# Reading a minibinder's interface with ribosomal protein uL5

The starting design was a helical minibinder of 94 residues, set against the bacterial large ribosomal subunit protein uL5. All structures here were computed rather than measured, so every effect on binding is a prediction.

Target: MATFKDQYQAVRRELKEELGLKSVEAAPRIIKVNLNVGAGAALNDGNYIEKIITDLRQIAGQQPIITKAKQSIAGFKLREGAPIGVAVTLRGNRMFDFLSRLVNVALPRVRDFQGIPPTGFDGHGNYTLGIKEHVVFPEISLENVEKTFGLSITIATNAGQDDLARALLAKLRFPFKQQ

Starting binder: DEENKEVARKIVKTVKKVLENGEVDDEEMNFILEVLVALVEAYIESDDEDDKEEIISQAITIIQELLGFLGFYGYDPKIIDLAKKIREELYKLQ

Backbone model:
């Protein structure tokens, strides 16, 4: 079986030919994937923050970091330095292993899944999706989960424009909504 | 600088209206919107240019995460377009 990374390399060669590029190095590539669990989940329970870190580490295969407020946000009752989220950035083999699990396991498990929307593109070739229930990932045992949390997933590319990034991700079998 | 504060105040007004009208029926996303308001208000109050740049960078990250959830769960296109407009206004503050 070809790995997801092997499929990615083949897709880049296909894009080189389809787009008439001079070399594979000119084809768009995935730079990094960022996973983030937002401030709402982190604010009110230090024990819960640790559970988020544990579960996100299992999903990512890498130790996450706590993101902290850089300014006091008095209207929201946040002090400078208060935890506002948990994040991890994946590159290389860990990135490709995660993307494989996302595309082949997690997304098919989403309740009432109808495809990922093109609105997740940011105009510069990066794609963000949010998943409200982290238990769709195979690394998470439902028996051990007291409370689900949502996470955002940002796929950064060097495509520079959404159409190229979409072509890359679509060939990798990312399940975009039909248009 | 006063032009930037005017843009920021408009962003705050717009997001507060979304929150008050209950246009997003989701606690996690409304929390994200509340954090966005707090960040842009901090931008308006700040006199430190390095802090202002970091605040806007955080706000842009948050609005893009919100757009990822709104799109995935099929929210009203009007709300999605409004969030995109807020993102464009935030880019003006960079």

The binder's third helix lay across the target's strands, presenting Gln64, Glu65, Gly68, Phe69, Phe72 and Tyr73. Its second helix leaned on the target's Ile73 and Phe76, and its fourth reached the target's Asp122. Binder Asp26 and Glu54 formed salt bridges with target Lys132 and Lys70, respectively. This was the first working design, and each round made replacements in the best binder so far.

## Round 1: Gly68Val

Gly68 shared a backbone-to-backbone hydrogen bond with the target's Gly130. The replacement was expected to weaken the complex greatly. The binder shifted, with valine resting on target Thr128 and Leu129. A branched side chain probably held the backbones too far apart to bond.

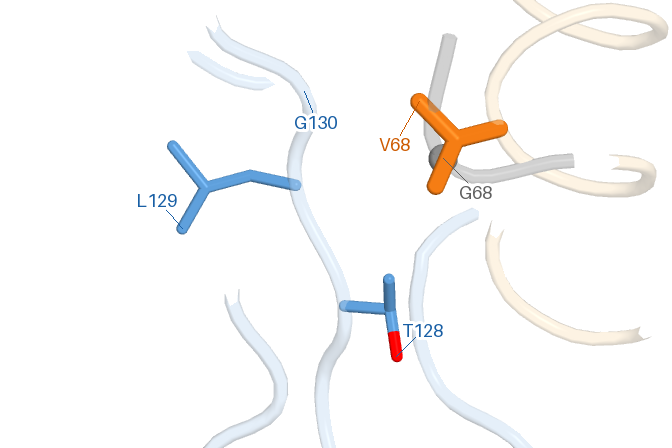
Gly68Val beside target Thr128, Leu129 and Gly130, with the old residue gray, the new one orange and the target blue. Each close-up shows one of several predicted models, with close polar atoms joined by dashes; the description keeps to bonds found in a majority of the models.

## Round 2: Gln58Trp + Phe69Glu

Gln58 grazed the target's Lys70, while Phe69 covered target Gly130, Ile131, Lys132 and Leu151. The pair was predicted to make a far worse binder. No reliable placement emerged. A carboxylate may have suited that partly nonpolar patch poorly, though the bulky tryptophan could also have contributed.

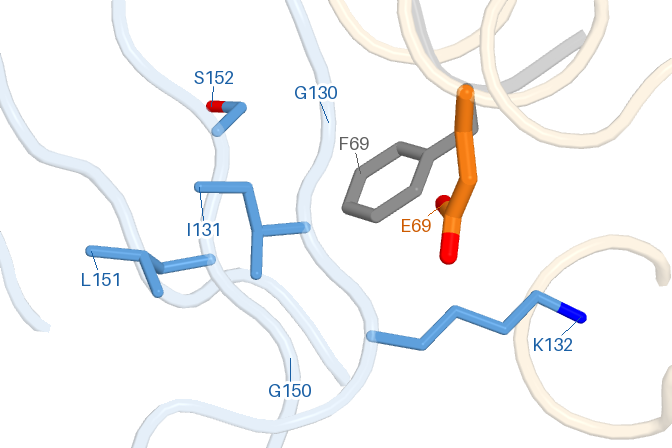
Phe69Glu with target residues 130–132 and 150–152.

## Round 3: Glu65Pro

Glu65 hydrogen-bonded to the target's Asn36 and Ser152. The modelled variant seemed to bind far less strongly than the working design. Its position on the target was uncertain. Proline cannot supply those bonds, and it probably distorted the third helix as well.

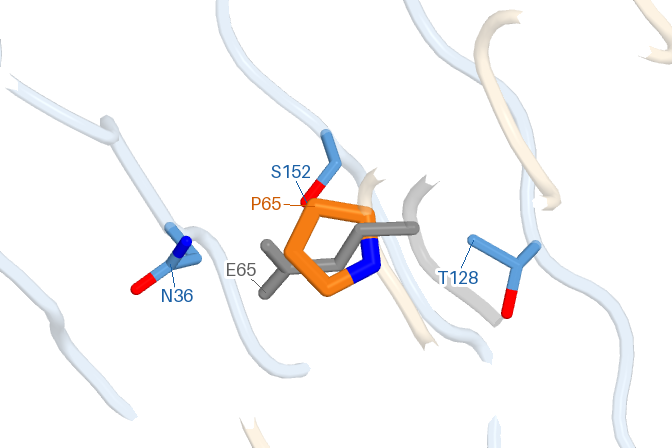
Glu65Pro near target Asn36, Thr128 and Ser152.

## Round 4: Phe69Asn

Phe69 spanned the surface between the target's Ile131 and Leu151. With asparagine there, the binder was predicted to bind worse. It sat differently, and the new residue found no lasting partner, suggesting that a small amide could not stand in for the ring.

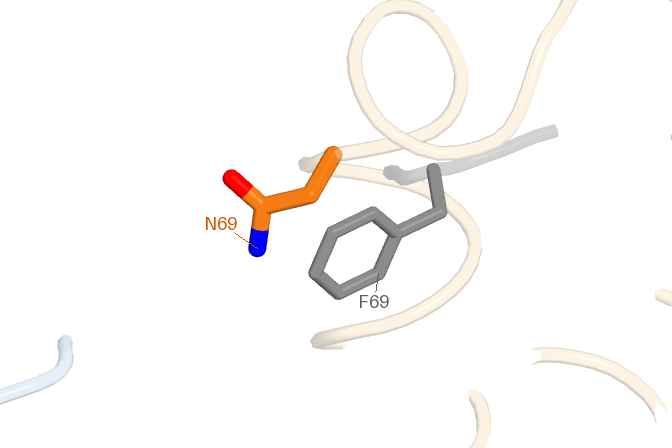
Phe69Asn with the old binder laid onto the new pose and no target residue near enough to draw.

## Round 5: Glu28Ile + Tyr73His

Glu28 brushed the target's Ala41; Tyr73 lay against target Lys132 and hydrogen-bonded to its backbone. The computed effect on binding was unfavorable. Histidine kept the packing but bonded to the backbone of target Gly130 instead. Ile28 scarcely reached target Gly150, and binder Phe31 lost target Leu43. Either replacement could have been responsible.

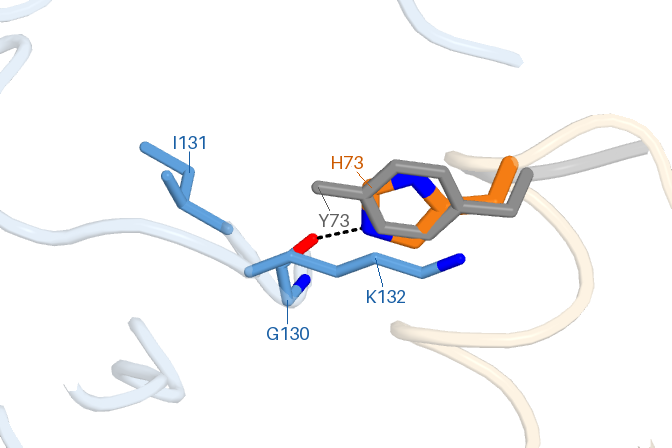
Tyr73His beside target Gly130, Ile131 and Lys132.

## Round 6: Ile80Val

Ile80, in the fourth helix, lightly touched the target's Thr119. Shortening it was expected to weaken the complex. Yet valine packed against that threonine, and binder Leu39 settled on target Ile73, so the contacts did not explain the loss.

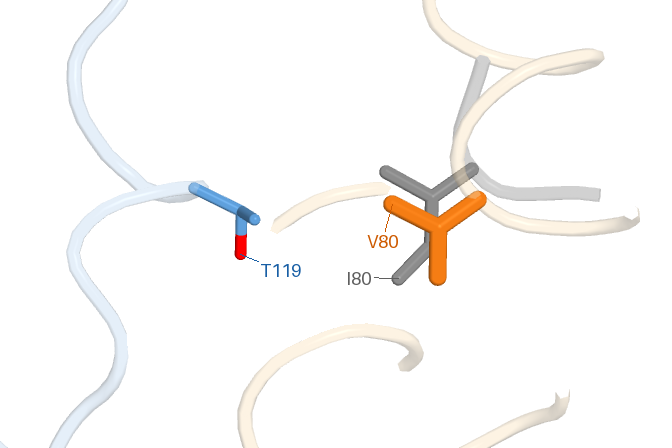
Ile80Val next to target Thr119.

## Round 7: Leu39Ile + Phe72Tyr

Leu39 skimmed the target's Ile73, while Phe72 nestled among target Leu107, Val110, Phe113, Ile116 and Leu129. The prediction was a much worse binder. No convincing arrangement was found, perhaps because tyrosine brought a hydroxyl into a greasy pocket, although this round could not separate the two replacements.

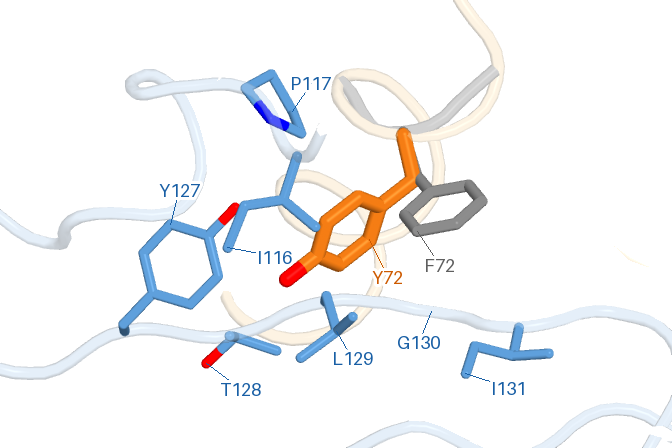
Phe72Tyr laid onto the earlier design's pose, near target Ile116, Pro117 and residues 127–131.

## Round 8: Phe69Ala

Phe69 rested its ring on target residues 130–132 and Leu151. The alanine variant appeared, as modelled, to bind far more weakly than the working design. It could not be placed with confidence. Since alanine is nonpolar and favors helices, the missing aromatic surface was the likely cause.

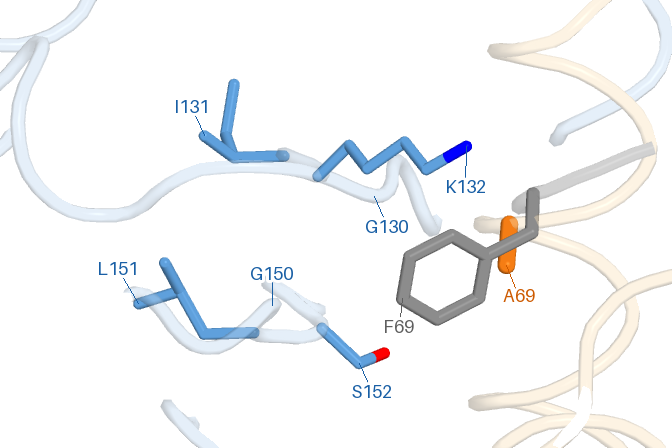
Phe69Ala facing target residues 130–132 and 150–152.

## Round 9: Asp26Gly + Tyr75Glu

Both loop residues met the target's Lys132, Asp26 through a salt bridge and Tyr75 only marginally. With both replaced, the binder was predicted to bind about equally well, and the working design stayed unchanged. The bridge vanished, Glu75 remained peripheral, and some packing on target Leu43 and Lys70 was lost. A new hydrogen bond from binder Glu28 to the backbone of target Gly150 may have compensated.

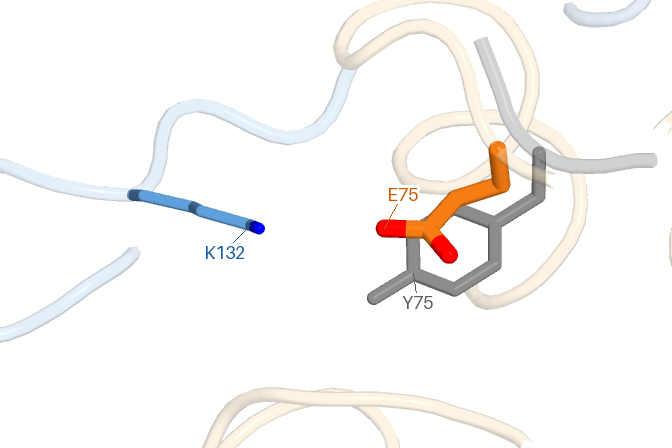
Tyr75Glu near target Lys132.

## Round 10: Ala38Glu + Tyr73Trp

Ala38 sat against the target's Ile73 and Phe76, and the binder's Tyr73 held target Lys132. The predicted effect was strongly unfavorable for binding. No dependable pose remained. The larger indole may have fitted badly, or the new charge may have been costly beside nonpolar residues.

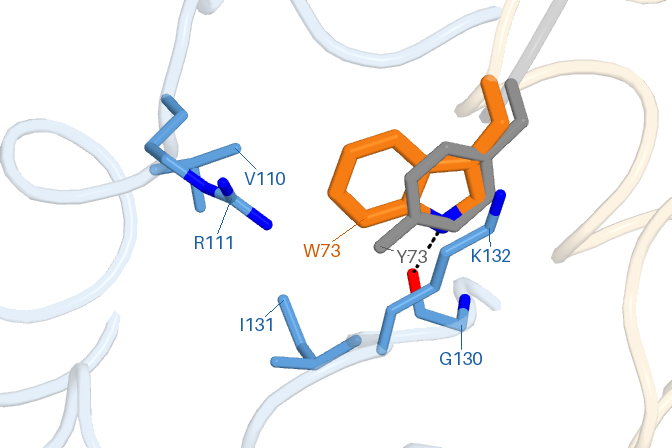
Tyr73Trp with target Val110, Arg111 and residues 130–132.

## Round 11: Gly74Asn

Gly74, in the loop after the third helix, had no consistent target contact. Asparagine was expected to strengthen the complex, and it entered the working design. Its hydrogen bond to the target's Lys177 plausibly added an anchor at the interface's edge.

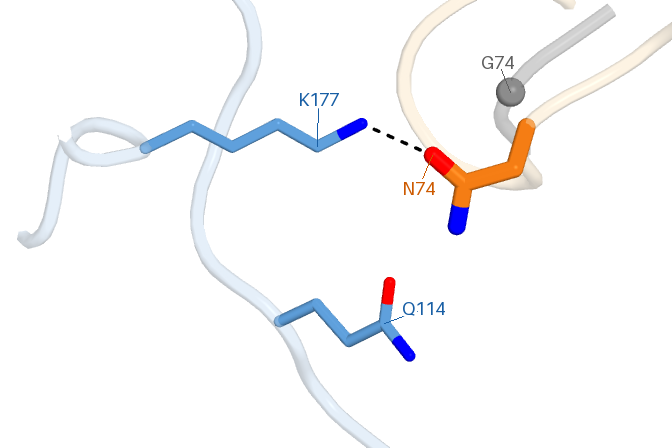
Gly74Asn near target Gln114 and Lys177.

## Round 12: Phe72Tyr

Phe72 occupied the hydrophobic pocket around the target's Phe113 and Ile116. Tyrosine alone was predicted to give a far worse binder. Again no clear pose emerged. One added hydroxyl was therefore enough, probably because it crowded the pocket or would have been buried without a partner.

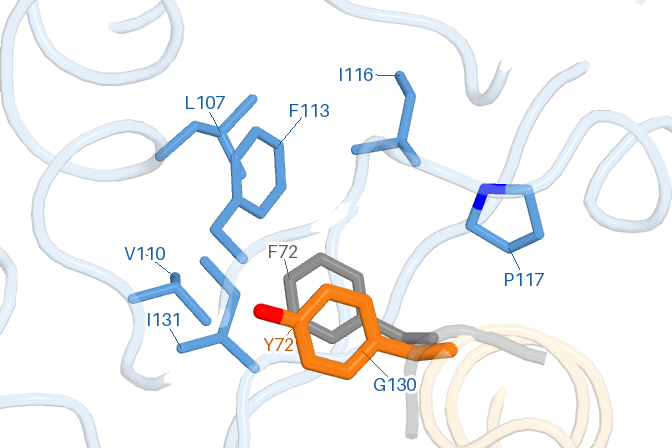
Phe72Tyr among target residues including Leu107, Val110, Phe113 and Ile116.

## Round 13: Leu33Ile + Tyr91Arg

Leu33 had no regular partner on the target, while Tyr91 hydrogen-bonded to the backbone of target Asp122. The modelled variant seemed to bind more strongly than the working design, and both replacements were carried forward. Ile33 stayed out of the interface and Arg91 kept the bond. A positive charge beside the aspartate may have helped, but neither change was tried alone.

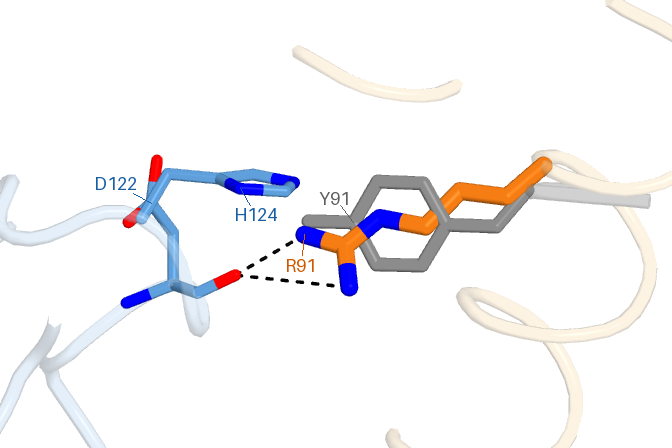
Tyr91Arg beside target Asp122 and His124.

## Round 14: Ala38Glu

Ala38 now rested on the target's Ile73. Given glutamate there, the binder was expected to bind about as well, and the change was not kept. Glu38 leaned on target Phe76, perhaps leaving its charge in solvent. That tolerance cast suspicion on the tryptophan in round 10, although the background differed.

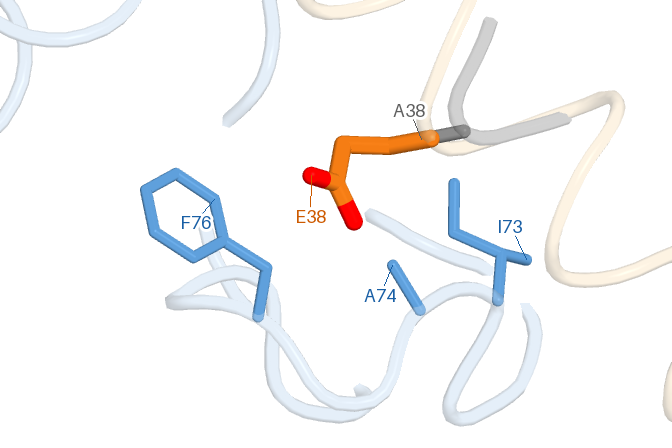
Ala38Glu with target Ile73, Ala74 and Phe76.

## Round 15: Glu54Gln + Ile80Arg

Glu54 made a salt bridge with the target's Lys70, and Ile80 just reached target Thr119. The computed effect on binding was very unfavorable. Gln54 offered the lysine only a hydrogen bond, Arg80 packed against the threonine, and binder Gly71 lost its backbone bond to target Lys177. Binder Phe72 gained contact with target Pro117, and binder Arg91 a salt bridge to target Asp122. Losing the charge pair at position 54 may have outweighed these gains, or arginine may have suited position 80 poorly.

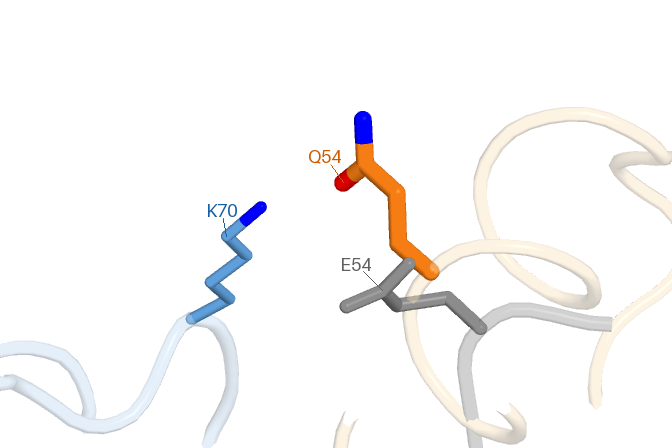
Glu54Gln next to target Lys70.

## Round 16: Tyr73Phe

Tyr73 lay on the target's Ile131 and Lys132, bonding to the latter's backbone. Removing its hydroxyl was expected to weaken the complex greatly. The ring still touched the lysine, but the bond was gone. Binder Phe69 and Tyr75 also lost contacts with that lysine, and Phe72 with target Leu129, suggesting that the hydroxyl aligned the whole segment.

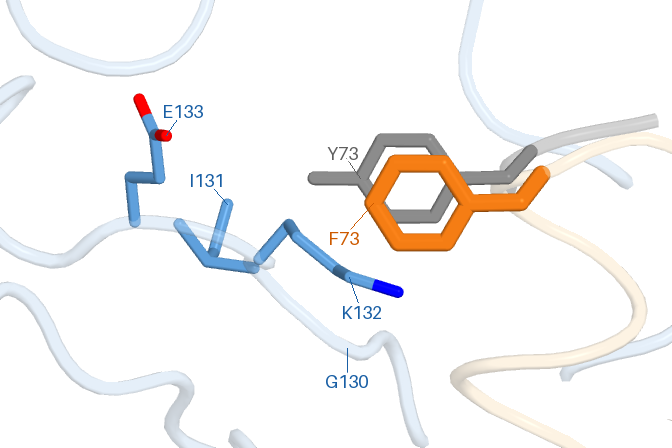
Tyr73Phe alongside target residues 130–133.

## Round 17: Phe31Gly + Leu67Ile

Phe31 rested on the target's Gly40, and Leu67 grazed target Thr119. The pair was predicted to make a better binder and was kept. Gly31 only brushed target Ala39 and Gly40, and Ile67 remained marginal. Binder Val35, Gln64 and Glu65 gained packing on target Ala39, Thr128 and Asn36, respectively, while hydrogen bonds from binder Gly71, Tyr75 and Arg87 disappeared. Removing the ring may have let the helices settle closer, but the credit could not be divided.

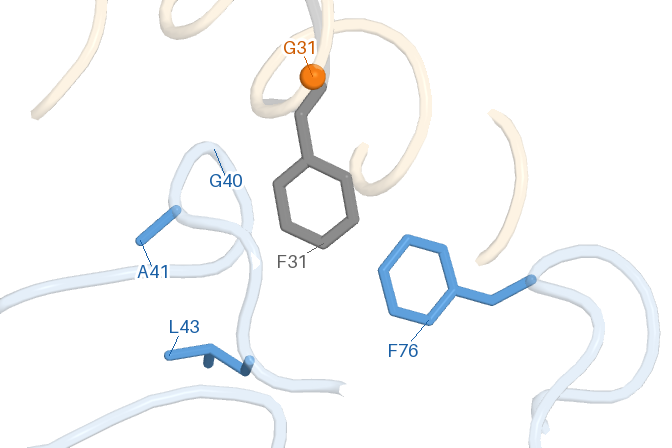
Phe31Gly near target Gly40, Ala41, Leu43 and Phe76.

## The final design

The best design carried Phe31Gly + Leu33Ile + Leu67Ile + Gly74Asn + Tyr91Arg. It was predicted to bind far better than the start, with a confidently modelled interface.

Final binder: DEENKEVARKIVKTVKKVLENGEVDDEEMNGIIEVLVALVEAYIESDDEDDKEEIISQAITIIQELIGFLGFYNYDPKIIDLAKKIREELRKLQ

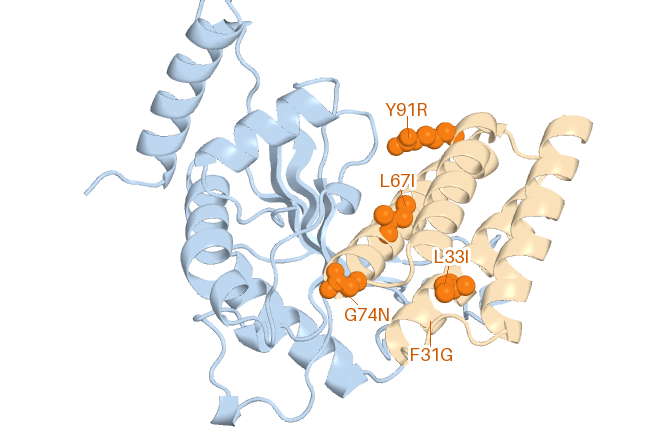
The final complex, with the target pale blue, the binder pale orange and side chains that differ from the start as orange spheres.

## What this target wants

The predictions favored preserving the binder's third helix: glycine at 68 for a close backbone approach, phenylalanines at 69 and 72 for nonpolar packing, and tyrosine at 73 to bond with the backbone of target Lys132. Glu65 supplied hydrogen bonds, though only proline was tried in its place.

Gains came around that core. The predictions favored asparagine at binder position 74, reaching target Lys177, and, as pairs, Arg91 with Ile33 and Gly31 with Ile67. They also supported keeping Ile80 and, less certainly, the charge of Glu54, while positions 26, 38 and 75 tolerated change. They argued against a branched residue at 68, proline at 65, a small or polar residue at 69, and either adding a hydroxyl at 72 or removing the one at 73.